# Building a Binder for a BMC-Domain Protein, One Step at a Time

The target is a bacterial BMC domain-containing protein, from the family whose members tile the shells of bacterial microcompartments. Nothing here has been tested in the laboratory: the structures and the outcomes alike are computed predictions.

Target sequence: MKAIGMIETKGLVGAIEAVDSMVKSANVEVLGLQQSGGGLVAVFVQGDVGAVKAAIDAGAASVKKVSEIVSVHIIARPSEETMKVLPAWDKPAKGK

The binder is a 91-residue helical miniprotein.

Starting design: SKAEVYFVIERLLQSTAFRIFLEFLEQQAEKIEDPNDEFAIKLKKLIRLLREVYKASGGGKNRIDFSALLANPELGREFIEALKEVLERFQ

In its modelled pose, helices 1 and 2 do most of the work, and the end of the chain adds the rest. On helix 1, Glu4, Phe7 and Val8 rest against the target's Val13, with Phe7 also reaching the target's Glu17 and Val66. Arg11 lies along the target's Ile16 and Asp20 and forms a salt bridge with its Glu17. Just past that helix, Gln14 hydrogen-bonds to the target's Asp20. On helix 2, Ile20 meets the target's Val30, Gly32 and Leu33; Phe21 meets Leu12 and Ile16; Phe24 covers Leu12, Leu33, Gln34 and Gln35. Near the end of the chain, Leu87 touches the target's Leu12 and Val13, while Phe90 contacts Leu12, Gln35 and Val41 and shares a backbone-to-backbone hydrogen bond with Leu12.

Each step below changes the running best, meaning the best-ranked design so far. A replacement is carried forward only if the new design ranks better.

## Step 1: Positions 4, 7 and 31

Problem: Two replacements fall on helix 1, Glu4→Thr and Phe7→Met, and one on helix 2, Lys31→Glu. What do they do together?

Solution: The design ranks worse, so the starting design stays the running best. Thr4 still touches the target's Val13, but Met7 keeps only Val66, losing the Val13 and Glu17 contacts that Phe7 had. Lys31 merely grazed the target's Gln35, and Glu31 has no steady contact. Arg11 shifts its salt bridge to the target's Asp20, and Phe90 loses Val41. Methionine's lack of a broad aromatic ring may explain the thinner contact at position 7, but the three replacements can't be separated.

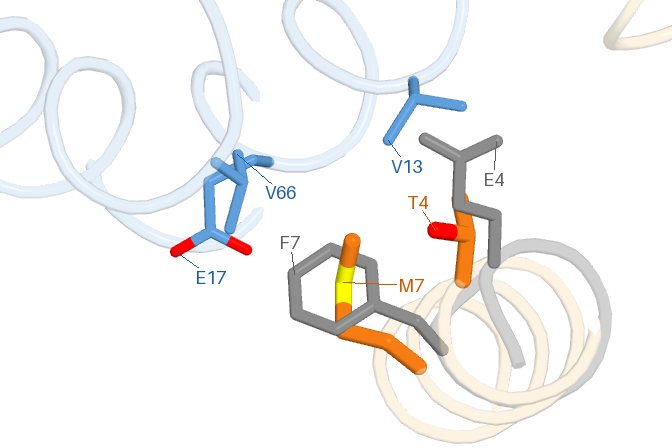
Glu4→Thr and Phe7→Met near the target's Val13, Glu17 and Val66, with old side chains gray, new ones orange and target residues blue. Only one of the repeated predictions is pictured each time, with dashes for its possible hydrogen bonds; the text counts only contacts that most of the models share.

## Step 2: Position 24

Problem: Phe24→Tyr, on helix 2, keeps the ring and adds a hydroxyl. Does this one replacement help?

Solution: No, the modelled interaction gets weaker, and Phe24 stays. Tyr24 still covers the target's Leu12, Leu33 and Gln35, and trades Gln34 for Val41. Elsewhere, Leu87 loses both its contacts, with the target's Leu12 and Val13, and Phe90 loses Gln35. New touches by Thr16 on the target's Val19 and Val30, and by Arg19 on its Trp89, evidently don't compensate. The added polar group probably suits this largely greasy spot less well.

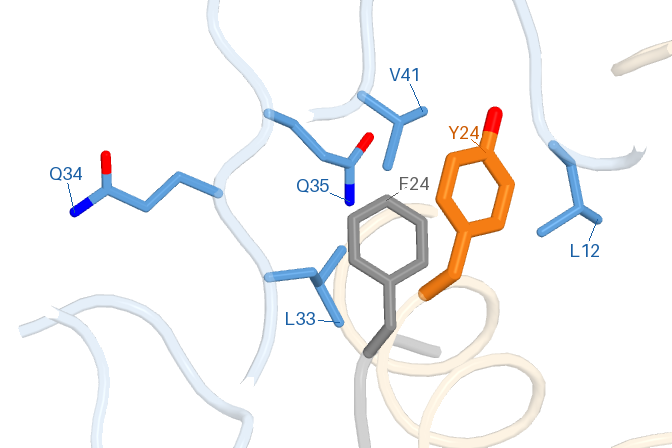
Phe24→Tyr beside the target's Leu12, Leu33, Gln34, Gln35 and Val41.

## Step 3: Positions 7, 8 and 21

Problem: Phe7→Gly and Val8→Thr alter helix 1, while Phe21→Tyr alters helix 2. Can the binder absorb all three?

Solution: It ranks far worse, and the running best is unchanged. The prediction no longer settles on a trustworthy arrangement, so no new contacts can be read. At stake are Phe7's contacts with the target's Val13, Glu17 and Val66, Val8's with Val13, and Phe21's with Leu12 and Ile16. Glycine has no side chain to fill Phe7's place, a likely part of the loss, though the other two replacements may contribute.

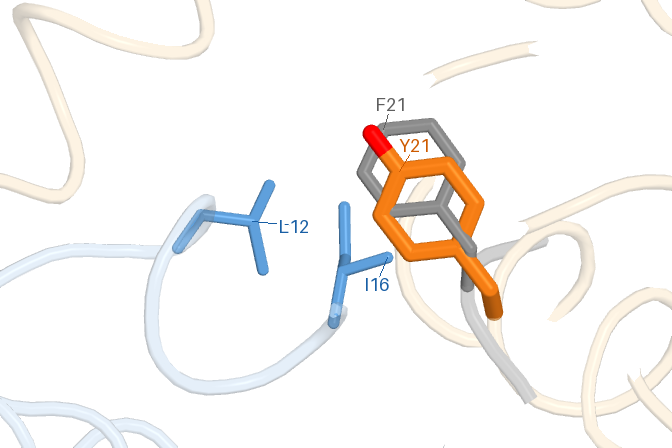
Phe21→Tyr beside the target's Leu12 and Ile16.

## Step 4: Positions 11, 28 and 91

Problem: Arg11→His is on helix 1, Gln28→Met on helix 2, and Gln91→Trp at the very end of the chain. How does the trio fare?

Solution: The trio is expected to hurt badly, and none of it is kept. The binding pose becomes unreliable. Of the three original residues, only Arg11 is firmly engaged, through the target's Ile16 and Asp20 and the salt bridge with Glu17; Gln28 just brushes Gln35, and Gln91 brushes Gly11 and Gly39. Histidine is shorter than arginine and often uncharged, so it may serve the target's acidic pair poorly, but the blame can't be assigned.

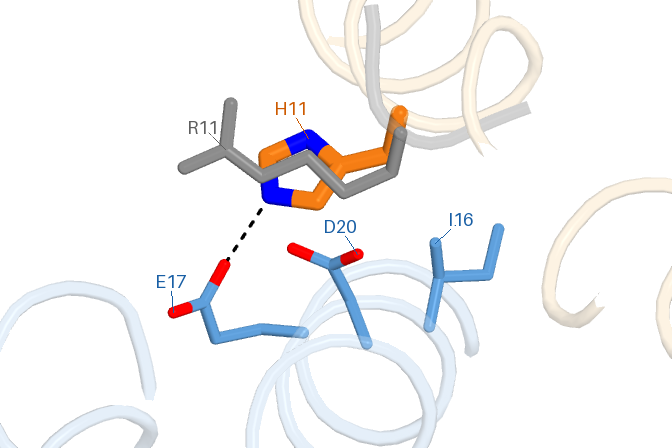
Arg11→His beside the target's Ile16, Glu17 and Asp20.

## Step 5: Positions 7, 24 and 87

Problem: Phe7→Met, Phe24→Glu and Leu87→Lys touch helices 1, 2 and 5 at once. What becomes of the interface?

Solution: The design ranks far worse, and the running best holds. No dependable pose emerges. Phe24 had covered the target's Leu12, Leu33, Gln34 and Gln35, and Leu87 had touched Leu12 and Val13. Putting charges at two such greasy contacts is a plausible cause, although Met7 changes alongside them.

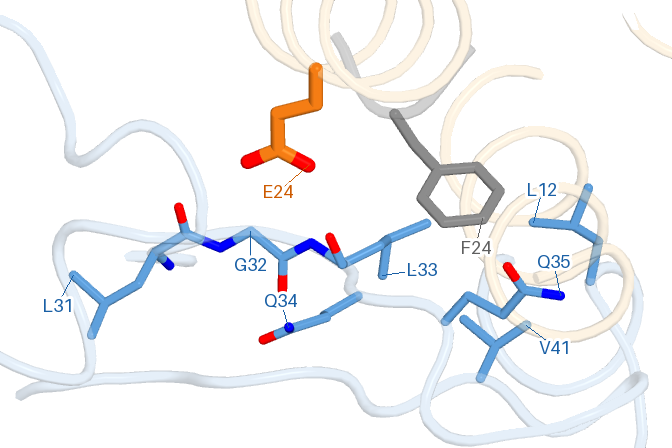
Phe24→Glu, laid onto the earlier design's pose, near the target's Leu12, Leu31, Gly32, Leu33, Gln34, Gln35 and Val41.

## Step 6: Position 27

Problem: Gln27→Arg is a lone replacement on helix 2, giving a longer, positively charged side chain. Is it worth having?

Solution: Yes, the modelled interaction gets stronger, and Arg27 joins the running best. Gln27 only skimmed the target's Leu33 and Trp89, whereas Arg27 settles firmly against Trp89. Its greater length probably allows the fuller contact with that large aromatic side chain.

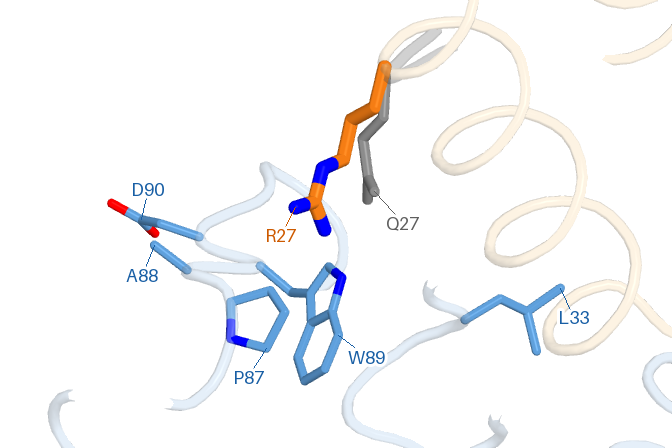
Gln27→Arg near the target's Leu33, Pro87, Ala88, Trp89 and Asp90.

## Step 7: Positions 11, 89 and 90

Problem: With Arg27 in place, the next set is Arg11→Lys on helix 1, Arg89→Gln on helix 5 and Phe90→Asn just beyond it. Does the binder tolerate them?

Solution: It ranks far worse, and all three are dropped. The model gives no arrangement worth reading. Lys11 keeps a positive charge, but Asn90 replaces a large aromatic residue that covered the target's Leu12, Gln35 and Val41. Losing that greasy surface may weigh heavily. Arg89 had only a faint touch on Gly39, yet its share can't be ruled out.

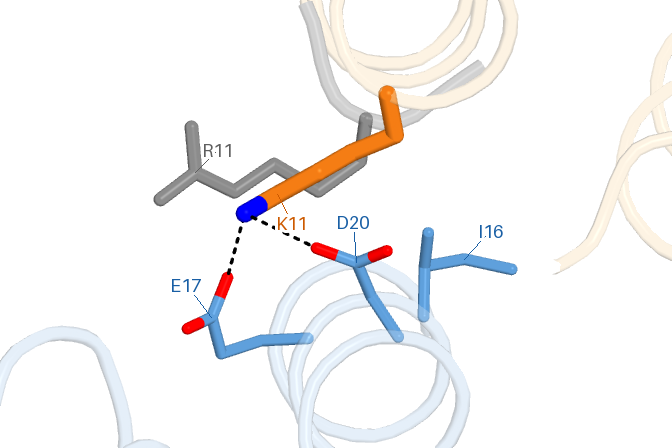
Arg11→Lys beside the target's Ile16, Glu17 and Asp20.

## Step 8: Position 90

Problem: Phe90→Tyr is tried alone in the loop near the chain's end. Does a hydroxyl on this ring matter?

Solution: Hardly: the design ranks about level, so Phe90 stays. Tyr90 keeps the backbone-to-backbone hydrogen bond with the target's Leu12 and still covers Leu12 and Gln35, though it lets go of Val41. Keeping the aromatic ring probably preserves most of what this position offers.

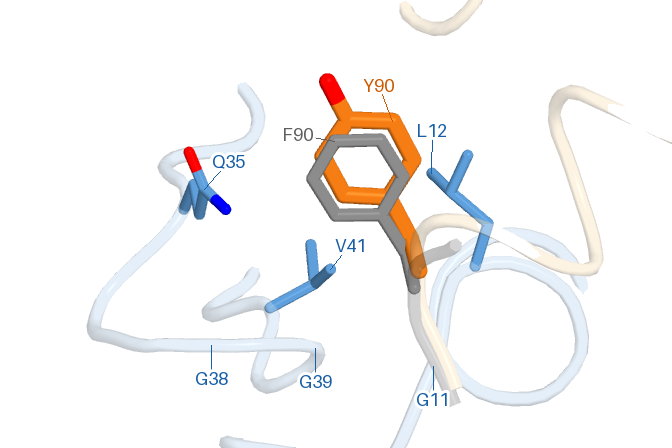
Phe90→Tyr near the target's Gly11, Leu12, Gln35, Gly38, Gly39 and Val41.

## Step 9: Positions 7, 8 and 90

Problem: Phe7→Met and Val8→Ala trim helix 1, and Phe90→Pro changes the loop. Can the interface spare that bulk?

Solution: Apparently not, as the modelled interaction gets far weaker and the running best stands. The pose can't be trusted. Val8 had touched the target's Val13, Phe7 had added Glu17 and Val66, and Phe90 had covered Leu12, Gln35 and Val41. All three replacements reduce or reshape greasy surface, which may be the common thread, but their effects are entangled.

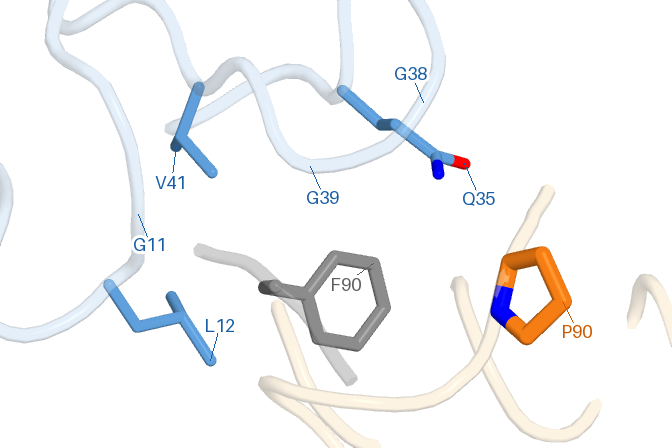
Phe90→Pro, laid onto the earlier design's pose, near the target's Gly11, Leu12, Gln35, Gly38, Gly39 and Val41.

## Step 10: Positions 11, 24 and 90

Problem: Arg11→Trp, Phe24→Thr and Phe90→Ser swap a charge for a ring and two rings for small polar side chains. What follows?

Solution: The result ranks far worse, and nothing is carried forward. Once more, no reliable pose appears. Trp11 can't form the salt bridge Arg11 made with the target's Glu17, while Thr24 and Ser90 are too small to cover what the two phenylalanines covered. Any of these losses could be responsible.

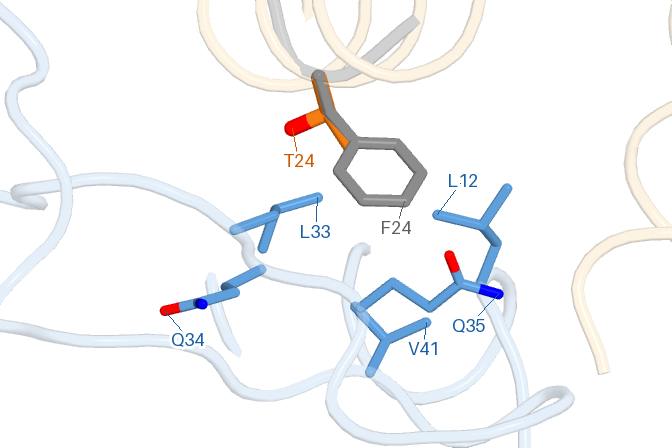
Phe24→Thr, laid onto the earlier design's pose, near the target's Leu12, Leu33, Gln34, Gln35 and Val41.

## Step 11: Positions 14, 27 and 39

Problem: Gln14→Asn sits in the loop after helix 1, Arg27→Lys on helix 2 and Phe39→Leu on helix 3. These look like mild changes; are they?

Solution: Together they are expected to hurt greatly, so the running best keeps its residues. The binding arrangement is lost to confident prediction. Gln14 had hydrogen-bonded to the target's Asp20 and Arg27 had rested on Trp89, while Phe39 had no steady target contact. The contacts alone don't explain so large a drop.

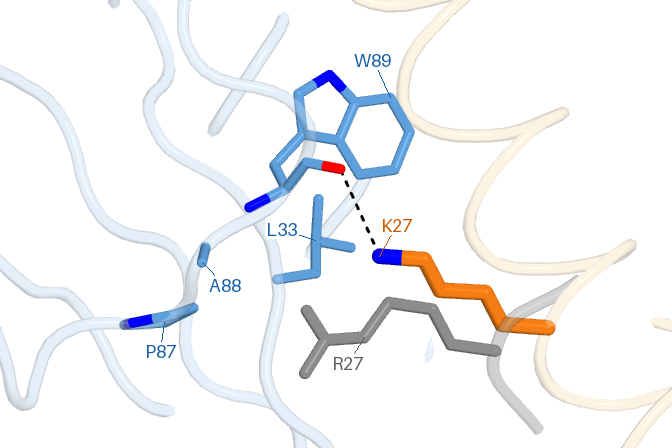
Arg27→Lys near the target's Leu33, Pro87, Ala88 and Trp89.

## Step 12: Position 77

Problem: Arg77→Lys, on helix 5, exchanges one positive charge for another. Does the ranking move?

Solution: It stays about the same, and Arg77 is retained. Neither side chain has a steady target contact, which fits the flat result. Phe90 loses its touch on the target's Val41, with no obvious link to this replacement.

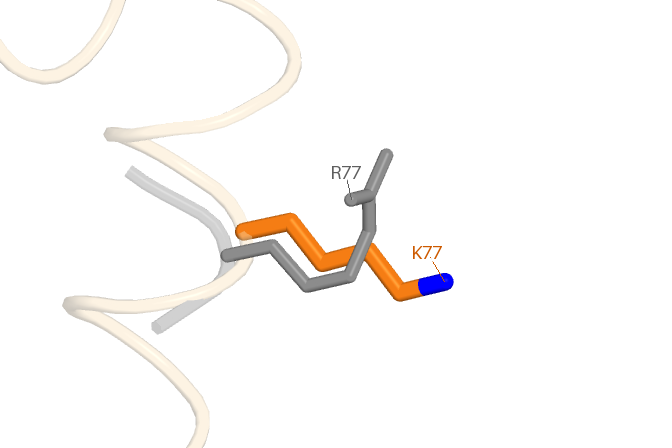
Arg77→Lys, with no target residue close enough to be drawn.

## Step 13: Position 87

Problem: Leu87→Met, on helix 5, swaps one greasy side chain for another. Is that a fair exchange?

Solution: Not by the model, which ranks it worse; Leu87 remains. Leu87 sits snugly against the target's Leu12 and Val13, but Met87 only grazes them. Phe90 gains a backbone-to-backbone hydrogen bond with the target's Gly11, which doesn't rescue the ranking. Methionine's slimmer, more flexible chain may fill this spot less well.

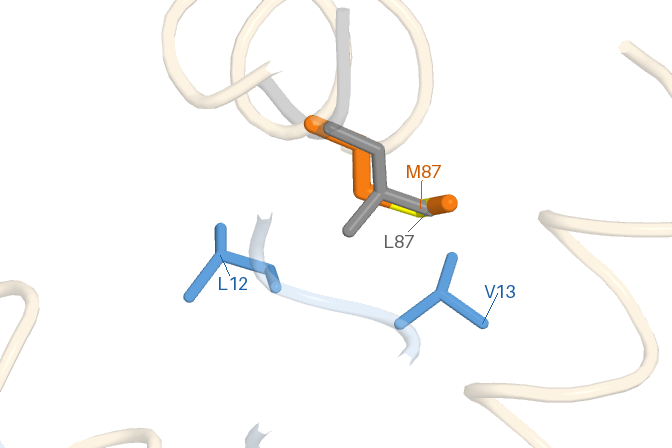
Leu87→Met beside the target's Leu12 and Val13.

## Step 14: Position 19

Problem: Arg19→Tyr, at the helix 2 surface, trades charge for an aromatic ring. Does it change the outlook?

Solution: There is no real difference in rank, so Arg19 stays. Arg19 touches the target's Ala93 in the running best, while Tyr19 lightly brushes Asp90, Lys91 and Pro92. One modest contact seems to be exchanged for a few faint ones.

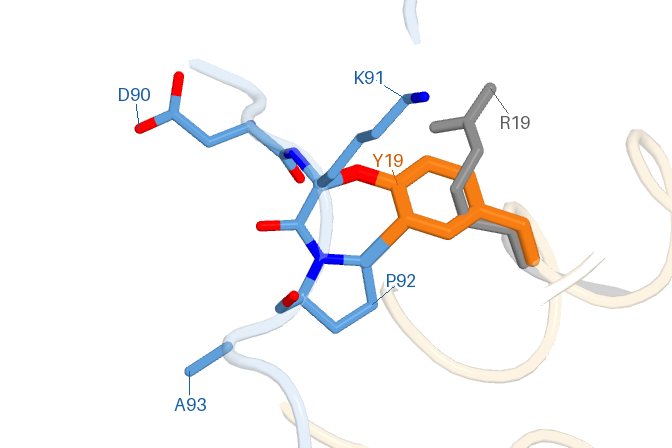
Arg19→Tyr near the target's Asp90, Lys91, Pro92 and Ala93.

## Step 15: Positions 19, 21 and 91

Problem: Arg19→Gln and Phe21→Trp lie on helix 2, and Gln91→His ends the chain. Is there room for the larger ring?

Solution: The set ranks far worse and is discarded. No believable pose remains to show where Trp21 would go. Phe21 had rested on the target's Leu12 and Ile16, and tryptophan's extra bulk may not fit there, but the other replacements blur the reading.

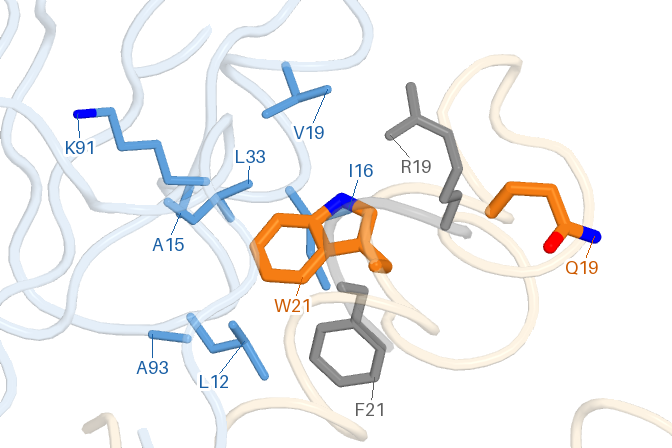
Arg19→Gln and Phe21→Trp near the target's Leu12, Ala15, Ile16, Val19, Leu33, Lys91 and Ala93.

## Step 16: Positions 4, 14 and 54

Problem: Glu4→Asp is on helix 1, Gln14→Asn in the loop after it, and Tyr54→Arg on helix 3. What do these add up to?

Solution: The design ranks better, and all three join Arg27 in the running best. Asp4 still touches the target's Val13, Asn14 still hydrogen-bonds to its Asp20, and position 54 has no steady target contact before or after. The listed contacts therefore don't explain the gain, and no single replacement can claim it.

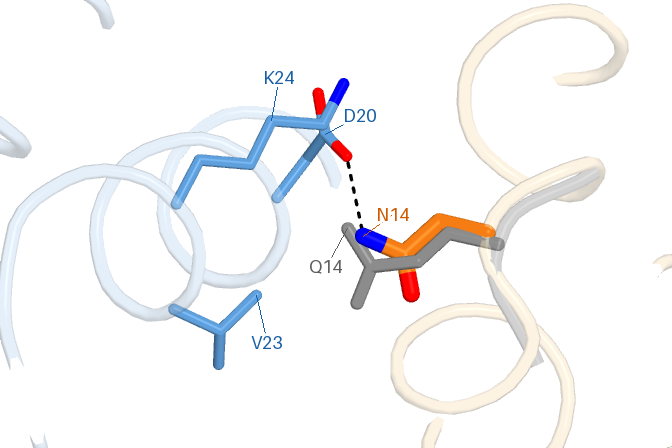
Gln14→Asn near the target's Asp20, Val23 and Lys24.

## Step 17: Positions 11, 20 and 86

Problem: Arg11→Lys on helix 1 comes with two large rings, Ile20→Trp on helix 2 and Val86→Trp on helix 5. Does the added bulk pay?

Solution: No, the modelled interaction gets far weaker, and the running best is untouched. The pose is again unreliable. Ile20 had met the target's Val30, Gly32 and Leu33, while Val86 had only brushed Leu12. Two tryptophans may be too bulky for these places, though Lys11 could also contribute.

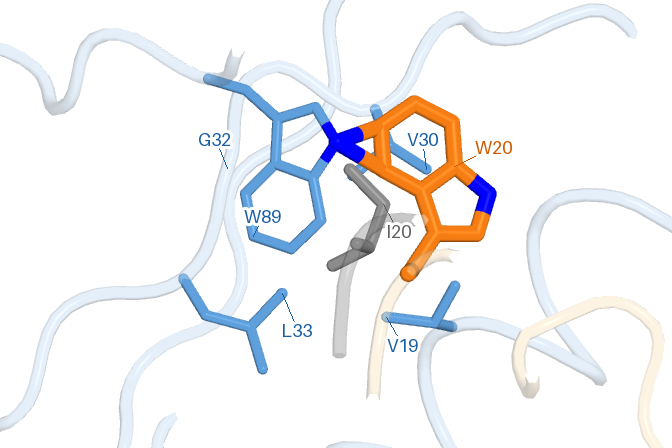
Ile20→Trp near the target's Val19, Val30, Gly32, Leu33 and Trp89.

## The resulting design

The overall best is the design from step 16. It differs from the start by Glu4→Asp, Gln14→Asn, Gln27→Arg and Tyr54→Arg, and it ranks better than the start.

Final design: SKADVYFVIERLLNSTAFRIFLEFLERQAEKIEDPNDEFAIKLKKLIRLLREVRKASGGGKNRIDFSALLANPELGREFIEALKEVLERFQ

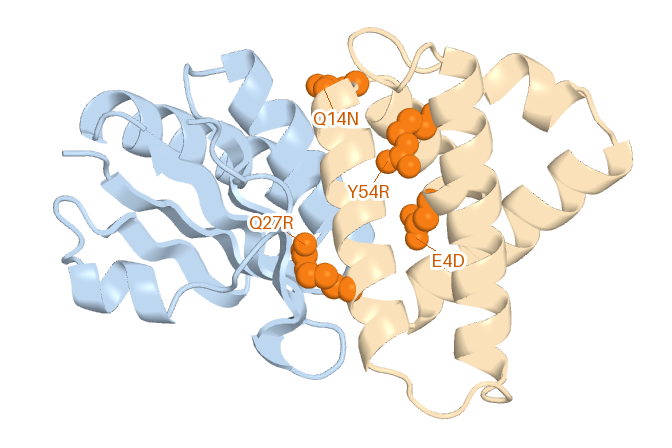
The whole final complex, target pale blue and binder pale orange, with the side chains that differ from the start as orange spheres.

## What this target wants from a binder

The predictions favor a greasy core pressed against the target's Leu12, Val13, Ile16, Leu33 and Val66. Position 24 wants phenylalanine: even tyrosine alone ranks worse. Position 87 wants leucine, since methionine alone also ranks worse. Position 90 wants an aromatic ring, with phenylalanine and tyrosine about equal. Phenylalanine at 7 and 21, valine at 8 and isoleucine at 20 look worth keeping, but their replacements were only tried in groups.

Around that core, the predictions favor arginine at 27, resting on the target's Trp89; this is the clearest single gain. Arginine at 11 faces the target's Glu17 and Asp20, and every group that replaced it ranked far worse, though none isolates it. At 14, a side chain that hydrogen-bonds to the target's Asp20 is suitable, and asparagine is acceptable in the best design. Positions 19 and 77 seem more forgiving, at least toward tyrosine and lysine respectively.

What to avoid, on these predictions, is putting polar or charged groups into the greasy core, shrinking its side chains, or crowding it with tryptophan. The first has single-replacement support at position 24; the other two warnings rest on grouped replacements and deserve more doubt.